# Interface mutations in a nanobody designed against a DUF3846 protein

A cysteine, set in a strand between hydrophobic residues and a cluster of acidic ones, marked the site addressed on a DUF3846 domain-containing protein from Eubacteriales. All structures and effects on binding described here were computed, not measured.

Target sequence: MKDEKIKVLALLPMELPKEIELDNTLEAMQKFVDGNIECLTFYDSGSEVILVCNDEGKLLGLPLNRPLWDGADVLAGPGFLAGCDSEGNLTSLPQSAMDFYKEKFRAFIIEI

Starting nanobody (VHH) sequence: EVQLVESGGGLVQAGGSLRLSCAASGFTDGIKSMDWYRQAPGKQRVVVASIFSSHATMYSNSVKGRFTISRDNAKNTVYLQMNSLKPEDTAVYYCAARVRFDGGRYVVQYWGQGTQVTVSS

Structure prediction before any mutation:
Amino acid sequence: MKDEKIKVLALLPMELPKEIELDNTLEAMQKFVDGNIECLTFYDSGSEVILVCNDEGKLLGLPLNRPLWDGADVLAGPGFLAGCDSEGNLTSLPQSAMDFYKEKFRAFIIEI
Amino acid sequence: EVQLVESGGGLVQAGGSLRLSCAASGFTDGIKSMDWYRQAPGKQRVVVASIFSSHATMYSNSVKGRFTISRDNAKNTVYLQMNSLKPEDTAVYYCAARVRFDGGRYVVQYWGQGTQVTVSS
Repeated sequence: MKDEKIKVLALLPMELPKEIELDNTLEAMQKFVDGNIECLTFYDSGSEVILVCNDEGKLLGLPLNRPLWDGADVLAGPGFLAGCDSEGNLTSLPQSAMDFYKEKFRAFIIEI
Repeated sequence: EVQLVESGGGLVQAGGSLRLSCAASGFTDGIKSMDWYRQAPGKQRVVVASIFSSHATMYSNSVKGRFTISRDNAKNTVYLQMNSLKPEDTAVYYCAARVRFDGGRYVVQYWGQGTQVTVSS
């Protein structure tokens, strides 16, 4: 067994996006999102990018994070963006996607 | 309604391989993930591999590099290929599916009945 770390873009409620390293394991990802995992796919950076987030974030009342798909949905609670290979394994987010989503997700939801 | 039936468990020597299957029926458009859990004697049931509707796969640290989860959509079947088996992998293995209802307002987790895997040294 080898511990593999991947570079991902962390999206936390009320925080700017941040590059972090994360162990590429279910345990680390469940801990990061604080619960059961959901995976959503984005293509707008020119490559396949996976948003990993809490499956029940809105149901659990987690803090709102960012609107998704121009407001068609909303991310609640912690999440992160990672790359994905042709076999479905999560990989480090390519630097071009990292830079793209840092800009795209600079704005976050402010709950009043 | 989703029904899950596991098969492929058994007794195998350490270093060996085994392939588990989970046949799903009653499939809906709302399946978020299909997962393999295991429960060793006296231990809590824990997830070891997951495959998501986005096709992403994830593994627990204890099985990463040895186990592979895959899906055959034509047969509505999820597999767990288990290689380089160790005595520590001995457990009842459960297939699970997480399904969304009511436009995603509710998530229900369905379980199979489990299949025993025993790895002897």

In the starting model, nanobody CDR2 residues Phe52, Ser54 and Ala56 surrounded target Cys39, while Met58 of the same loop lay in a hydrophobic patch. Nanobody Lys32, Arg98 and Arg100 formed salt bridges with the target's acidic cluster of Glu38, Asp55 and Glu56. Each variant was built on, and compared with, the best design so far, termed the baseline.

## S54T and V107I

The S54T/V107I variant was predicted to bind more strongly than the starting design. In CDR2, Thr54 kept the serine's contact with target Cys39 and added Leu40, although nanobody Ala56 lost its Cys39 contact. In CDR3, Val107 had only grazed target Asp55 and Glu56, whereas Ile107 packed against both and against Leu59. Each mutation added one carbon and may have filled a small gap, but their contributions were not separated. Both were carried forward.

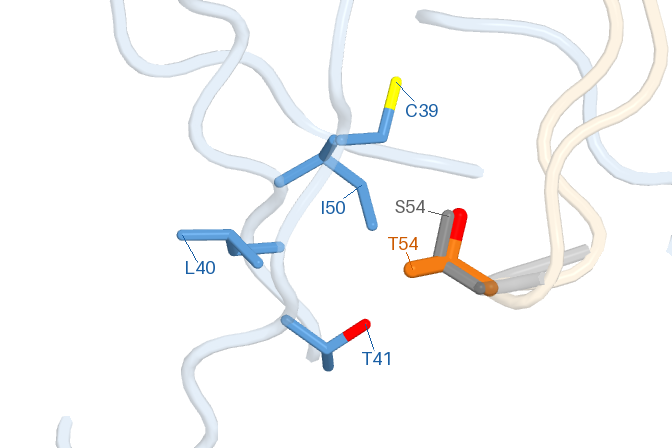
S54T is shown with the old side chain in gray, the new one in orange, and target Cys39, Leu40, Thr41 and Ile50 in blue. Throughout, dashed lines are the polar contacts of just the one model drawn; the description keeps to bonds found in a majority of the models.

## M58I

The modelled interface after M58I was less stable. Nanobody Met58 had contacted target Leu26, Met29, Ile37, Val52 and Leu90. Isoleucine gained Thr25 but lost Ile37 and Val52, and nanobody Thr57 lost a hydrogen bond to target Gly88. The shorter, branched side chain probably reached less deeply into the patch. The baseline was kept.

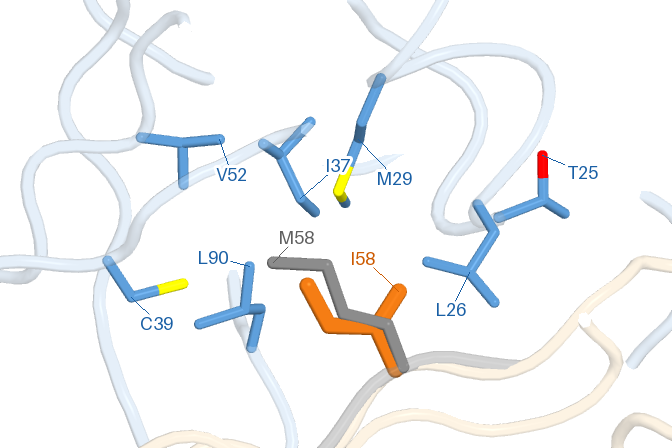
M58I is shown among target Thr25, Leu26, Met29, Ile37, Val52 and Leu90.

## M58W and Y59M

Incorporating M58W and Y59M sharply reduced predicted affinity, and the pair was discarded. In the baseline, nanobody Met58 occupied the hydrophobic patch and Tyr59 formed a main-chain hydrogen bond with target Leu26. The variant could not be placed reliably on the target. A rigid indole may have been too large for the patch, though an effect of Y59M could not be excluded.

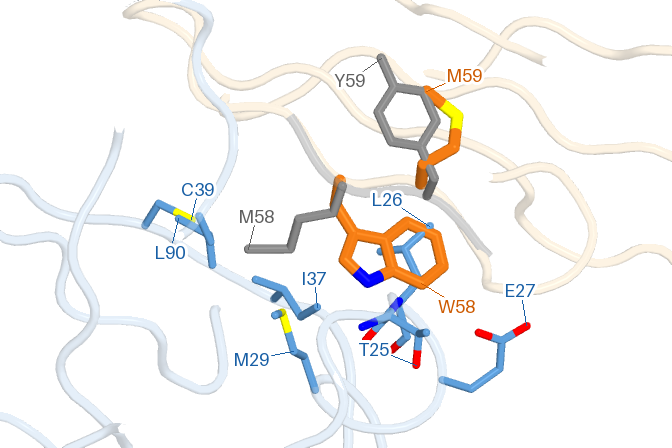
M58W and Y59M are overlaid on the baseline pose near target Leu26, Met29, Ile37 and Leu90.

## H55Y, R98Y and R105I

For the H55Y/R98Y/R105I variant, computed binding was far weaker than that of the baseline, which was retained. Nanobody His55 and Arg105 had made only marginal contacts, but Arg98 had rested against target Asn36 and paired with Asp55 and Glu56. Removing two positive charges near an acidic surface was a plausible cause, although no dependable model of the complex emerged to support it.

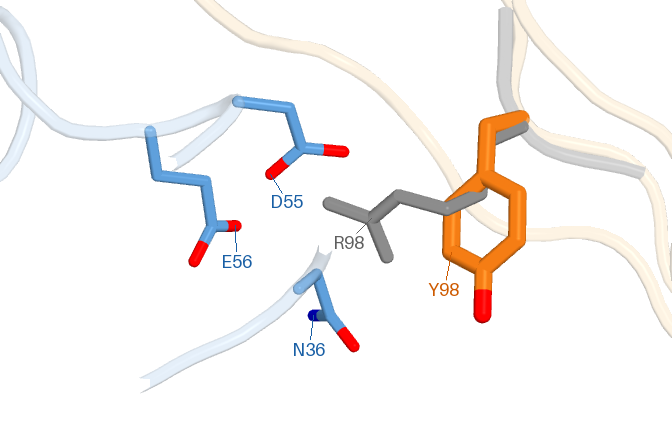
R98Y is overlaid on the baseline pose beside target Asn36, Asp55 and Glu56.

## M58I and R105E

After M58I and R105E, the interface was predicted to be about as stable as before, and the baseline stood. Nanobody Ile58 again exchanged target Ile37 and Val52 for Thr25, and nanobody Arg98 lost its salt bridge to target Glu56. In CDR3, Glu105 only brushed target Leu59, as the arginine had. Comparison with M58I alone suggested some compensation by R105E, which the contacts did not explain.

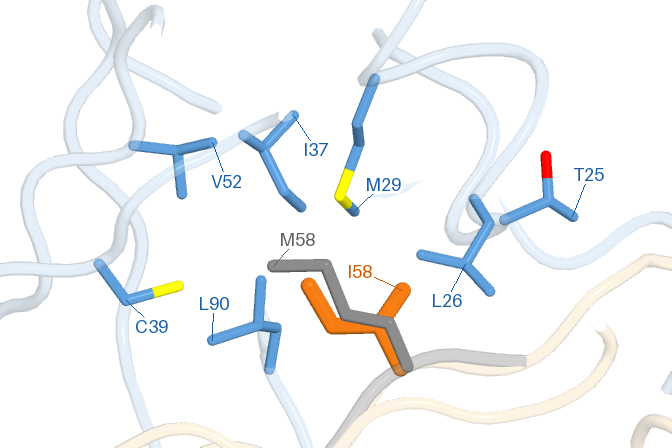
M58I is shown with target Thr25, Leu26, Met29, Ile37, Val52 and Leu90.

## S50F, F52W and T57Y

Introducing S50F, F52W and T57Y greatly lowered expected affinity, and none was kept. In the baseline CDR2, Ser50 had scarcely reached target Leu26, Phe52 had covered Ile37 and Cys39, and Thr57 had hydrogen-bonded to the Gly88 backbone. Three larger side chains may have crowded this closely fitted surface, but the variant's binding geometry was too uncertain to tell.

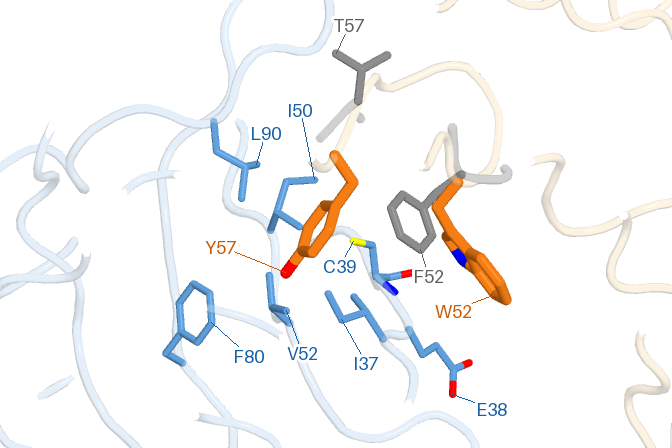
F52W and T57Y are overlaid on the baseline pose near target Ile37, Cys39, Ile50 and Leu90.

## H55G and R98K

The H55G/R98K variant bound more weakly than the baseline in the prediction and was set aside. Nanobody position 55 stayed in marginal contact with target Gly88. The shorter Lys98 kept the charge but lost the arginine's salt bridges to target Asp55 and Glu56, while nanobody Lys32 gained one to Asp55. The larger contact change lay at position 98, although this pair could not establish the cause.

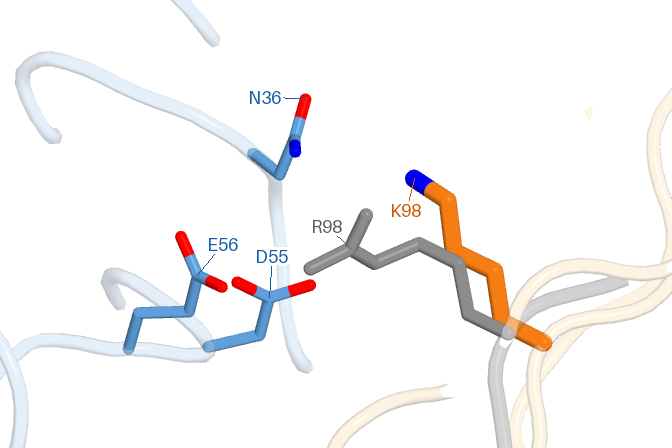
R98K is shown beside target Asn36, Asp55 and Glu56.

## Y59W

The computed interface after Y59W was less stable, so tyrosine was retained. Nanobody Trp59 preserved the main-chain hydrogen bond with target Leu26 and added packing against Lys2. A backbone bond gains nothing directly from a larger ring, but the contacts did not account for the decline.

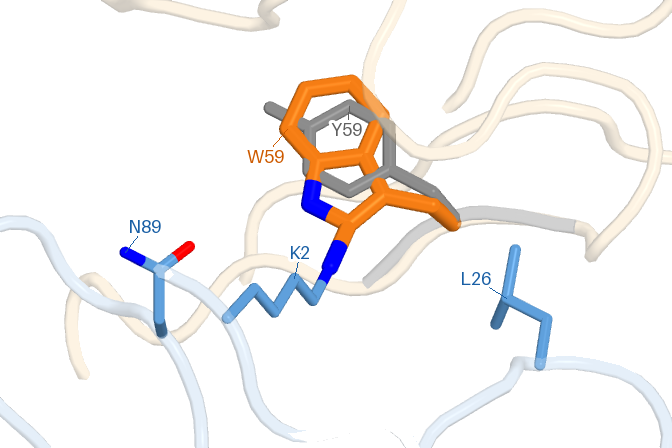
Y59W is shown with target Lys2, Leu26 and Asn89.

## S53R, M58I and Y106P

Incorporating S53R, M58I and Y106P raised predicted affinity. Nanobody position 53 made no persistent target contact as either residue, and Ile58 packed as in the earlier variants. In CDR3, Pro106 lightly touched target Glu56 and Leu59, where tyrosine had made no lasting contact. Nanobody Ile107 gained a backbone hydrogen bond to target Glu56, while Arg98 lost its salt bridge to that residue.

Proline restricts the backbone and may have held CDR3 in a suitable shape. Because M58I alone had been unfavorable, the gain probably depended on one or both of its companions. All three entered the baseline.

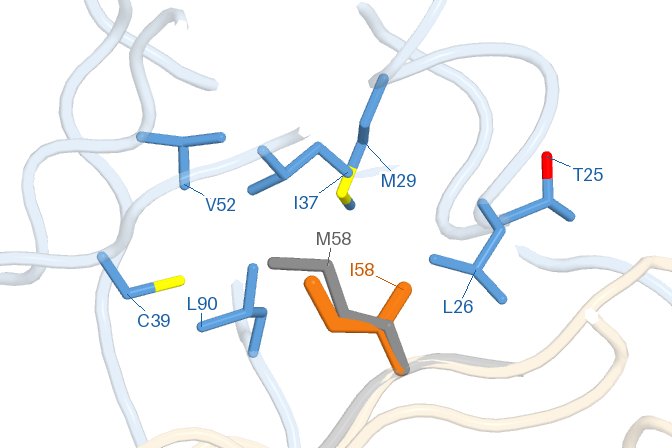
M58I is shown against target Thr25, Leu26, Met29 and Leu90.

## K32H, R98K and P106Y

Predicted binding of the K32H/R98K/P106Y variant was far weaker than that of the baseline. In CDR1, His32 still lay against target Glu38 but lacked the lysine's salt bridge, as expected of a mostly neutral side chain. Nanobody Lys98 kept a salt bridge to target Asp55 but lost Asn36. With tyrosine restored, nanobody position 106 lost its light contacts and Ile107 its hydrogen bond to target Glu56. Lost charge pairing and altered loop shape may both have contributed. None was adopted.

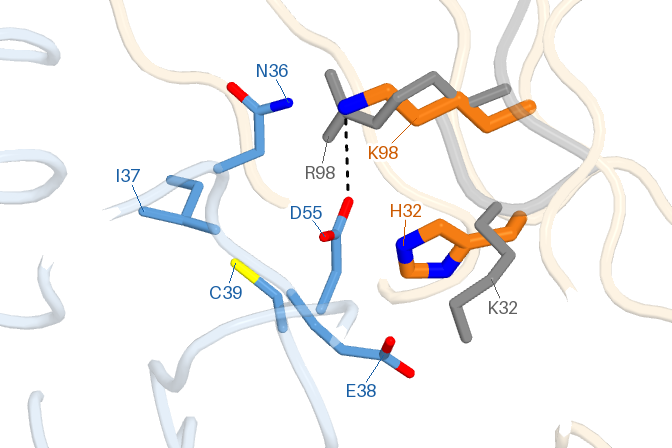
K32H and R98K are shown near target Asn36, Glu38 and Asp55.

## Q109T

The interface after Q109T was predicted to be more stable, and the mutation was carried forward. Neither glutamine nor threonine at this CDR3 position contacted the target consistently, so the contacts offered no explanation. An indirect effect of the β-branched threonine on the base of the loop was possible.

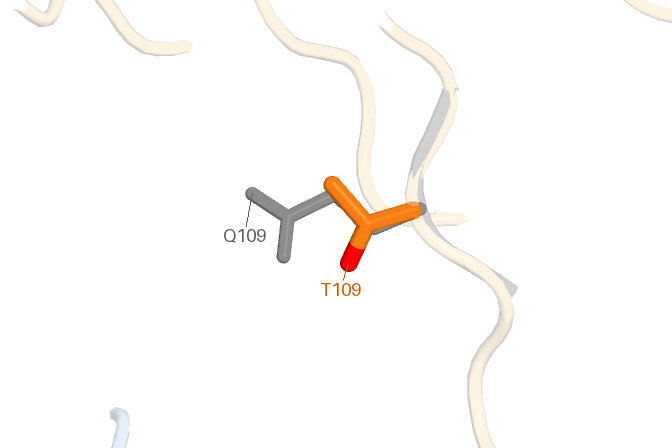
Q109T is shown with no target residue near enough to be drawn.

## Y59R and R98N

Introducing Y59R and R98N severely reduced computed affinity, leaving the baseline unchanged. Nanobody Tyr59 had bonded through its backbone to target Leu26, and Arg98 had engaged target Asp55 and the Ile37 backbone. Asparagine lacks arginine's reach and charge, but no credible bound structure was obtained and neither mutation could be singled out.

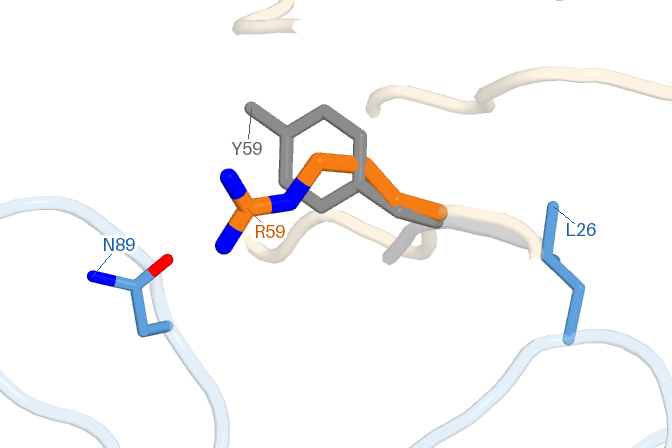
Y59R is overlaid on the baseline pose near target Leu26 and Asn89.

## T54F, R98T and I107H

The T54F/R98T/I107H variant was expected to bind far more weakly than the baseline and was dropped. Nanobody Phe54 gave up target Cys39 and Leu40 and only skimmed Thr41, while Thr98 retained none of the arginine's contacts. Nanobody His107 packed and hydrogen-bonded at target Asp55 but lost Glu56. New contacts from nanobody Phe52 to target Glu38 and from His55 to target Glu48 apparently did not offset losses in two loops.

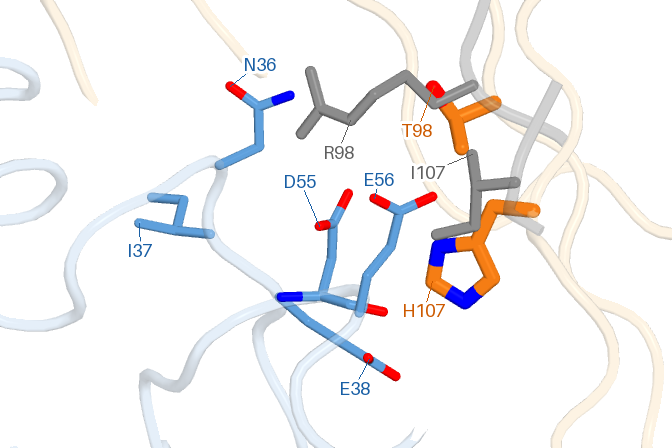
I107H and R98T are shown with target Asn36, Ile37, Asp55 and Glu56.

## H55G

After H55G, the modelled interface was about as stable as before, and histidine was kept. Both residues made only glancing contact with target Gly88, and nanobody Arg98 regained packing against target Asn36. The histidine side chain thus appeared dispensable. This pointed to R98K in the earlier H55G/R98K decline, although the baselines differed.

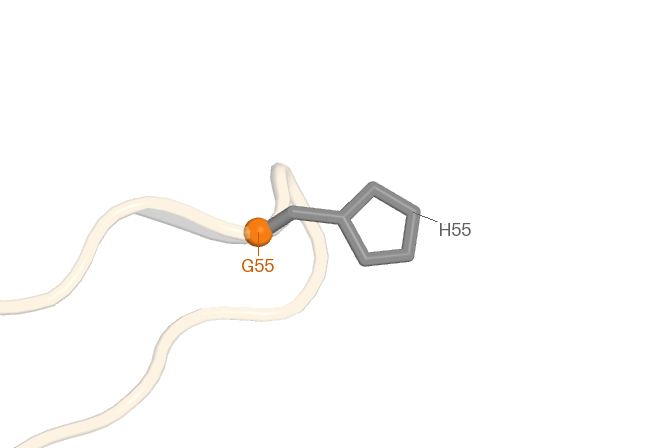
H55G is shown with no target residue close enough to be drawn.

## A56H and G104W

Incorporating A56H and G104W lowered predicted affinity, and neither was retained. Nanobody Ala56 touched target Cys39 in this baseline, whereas His56 instead met Ile50, Cys84, Gly88 and Leu90. Nanobody Thr54 lost target Leu40, Arg98 gained target Asn36, and position 104 remained at the fringe of target Leu59. A polar ring may have suited this largely nonpolar pocket poorly, or replacing glycine may have strained CDR3.

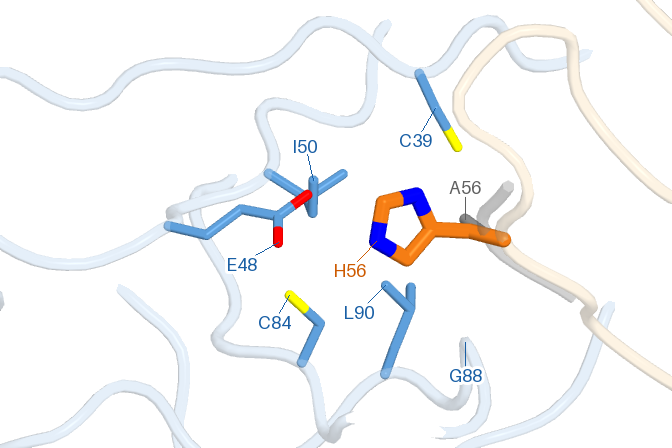
A56H is shown among target Cys39, Ile50, Cys84, Gly88 and Leu90.

## A56P

Computed binding of the A56P variant was on par with that of the baseline, which stayed in place. Nanobody Pro56 kept target Cys39 and added Ile50 and Leu90. Nanobody Thr54 traded its packing against target Cys39 and Leu40 for a hydrogen bond to the Cys39 backbone, and His55 engaged target Ser86. The gains and losses seemed to cancel.

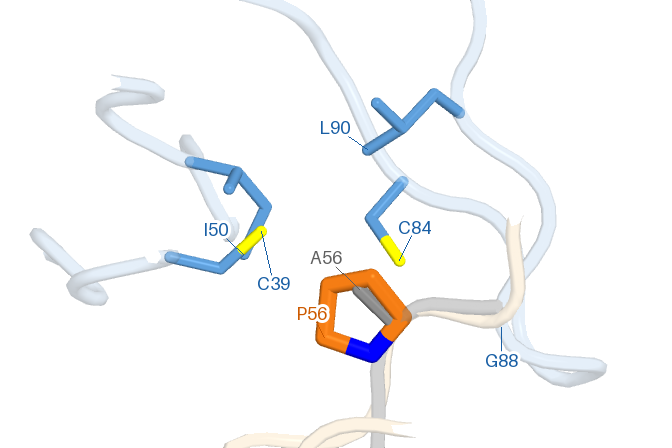
A56P is shown with target Cys39, Ile50, Cys84, Gly88 and Leu90.

## A56I and R98K

The predicted interface after A56I and R98K was more stable, and both were adopted. Nanobody Ile56 held on to target Cys39 while also reaching Ile50, Cys84, Gly88 and Leu90. Nanobody Lys98 lost the arginine's bonds to target Ile37 and Asp55, and Thr54 lost its packing against the target. Aliphatic filling of the pocket was the likeliest source of the gain, although A56I was not tested alone.

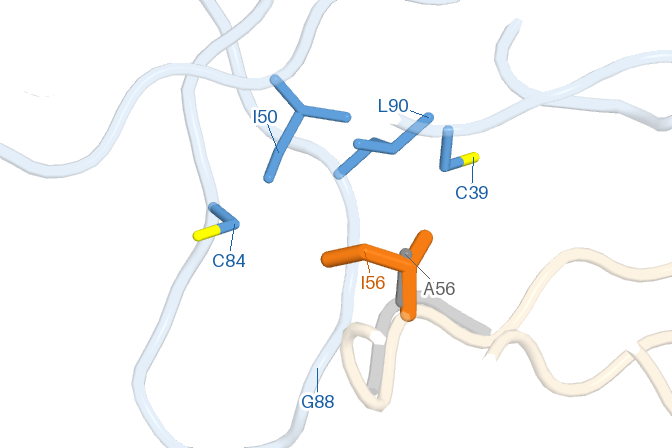
A56I is shown among target Cys39, Ile50, Cys84, Gly88 and Leu90.

## The resulting design

The best design overall carried S53R, S54T, A56I, M58I, R98K, Y106P, V107I and Q109T. It was predicted to bind far better than the starting nanobody, and its interface was modelled with confidence.

Final sequence: EVQLVESGGGLVQAGGSLRLSCAASGFTDGIKSMDWYRQAPGKQRVVVASIFRTHITIYSNSVKGRFTISRDNAKNTVYLQMNSLKPEDTAVYYCAAKVRFDGGRPIVTYWGQGTQVTVSS

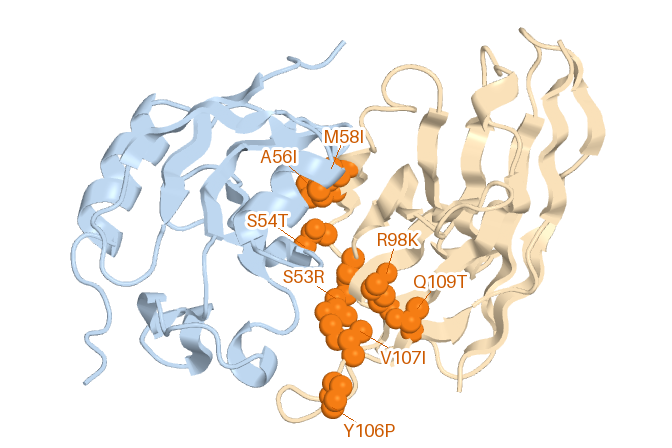
The final complex is shown with the target in pale blue, the nanobody in pale orange, and side chains that differ from the start as orange spheres.

## Preferences of the target

The predictions favored a CDR2 with closely fitting hydrophobic side chains: Phe52 over target Ile37 and Cys39, Ile56 in the pocket around Cys39, Ile50 and Leu90, and methionine or isoleucine at position 58 against Leu26 and Met29. Methionine fared better in the only isolated comparison. Backbone hydrogen bonds from nanobody Thr57, Tyr59 and Asn61 to target Gly88, Leu26 and Glu27, respectively, bordered this surface, supported by framework Val47 and Lys64.

Opposite target Glu38 and Asp55, the favored models kept the positive charges of nanobody Lys32 and Arg100, with Ile107, preceded by proline, lying against target Asp55 and Glu56. Nanobody position 98 was arginine or lysine in every improved design, although its salt bridge was not essential.

The predictions disfavored variants that put larger aromatic residues into CDR2 or removed the positive charge at nanobody position 32 or 98. Apart from Y59W, those mutations came in combinations, so their individual costs remained uncertain.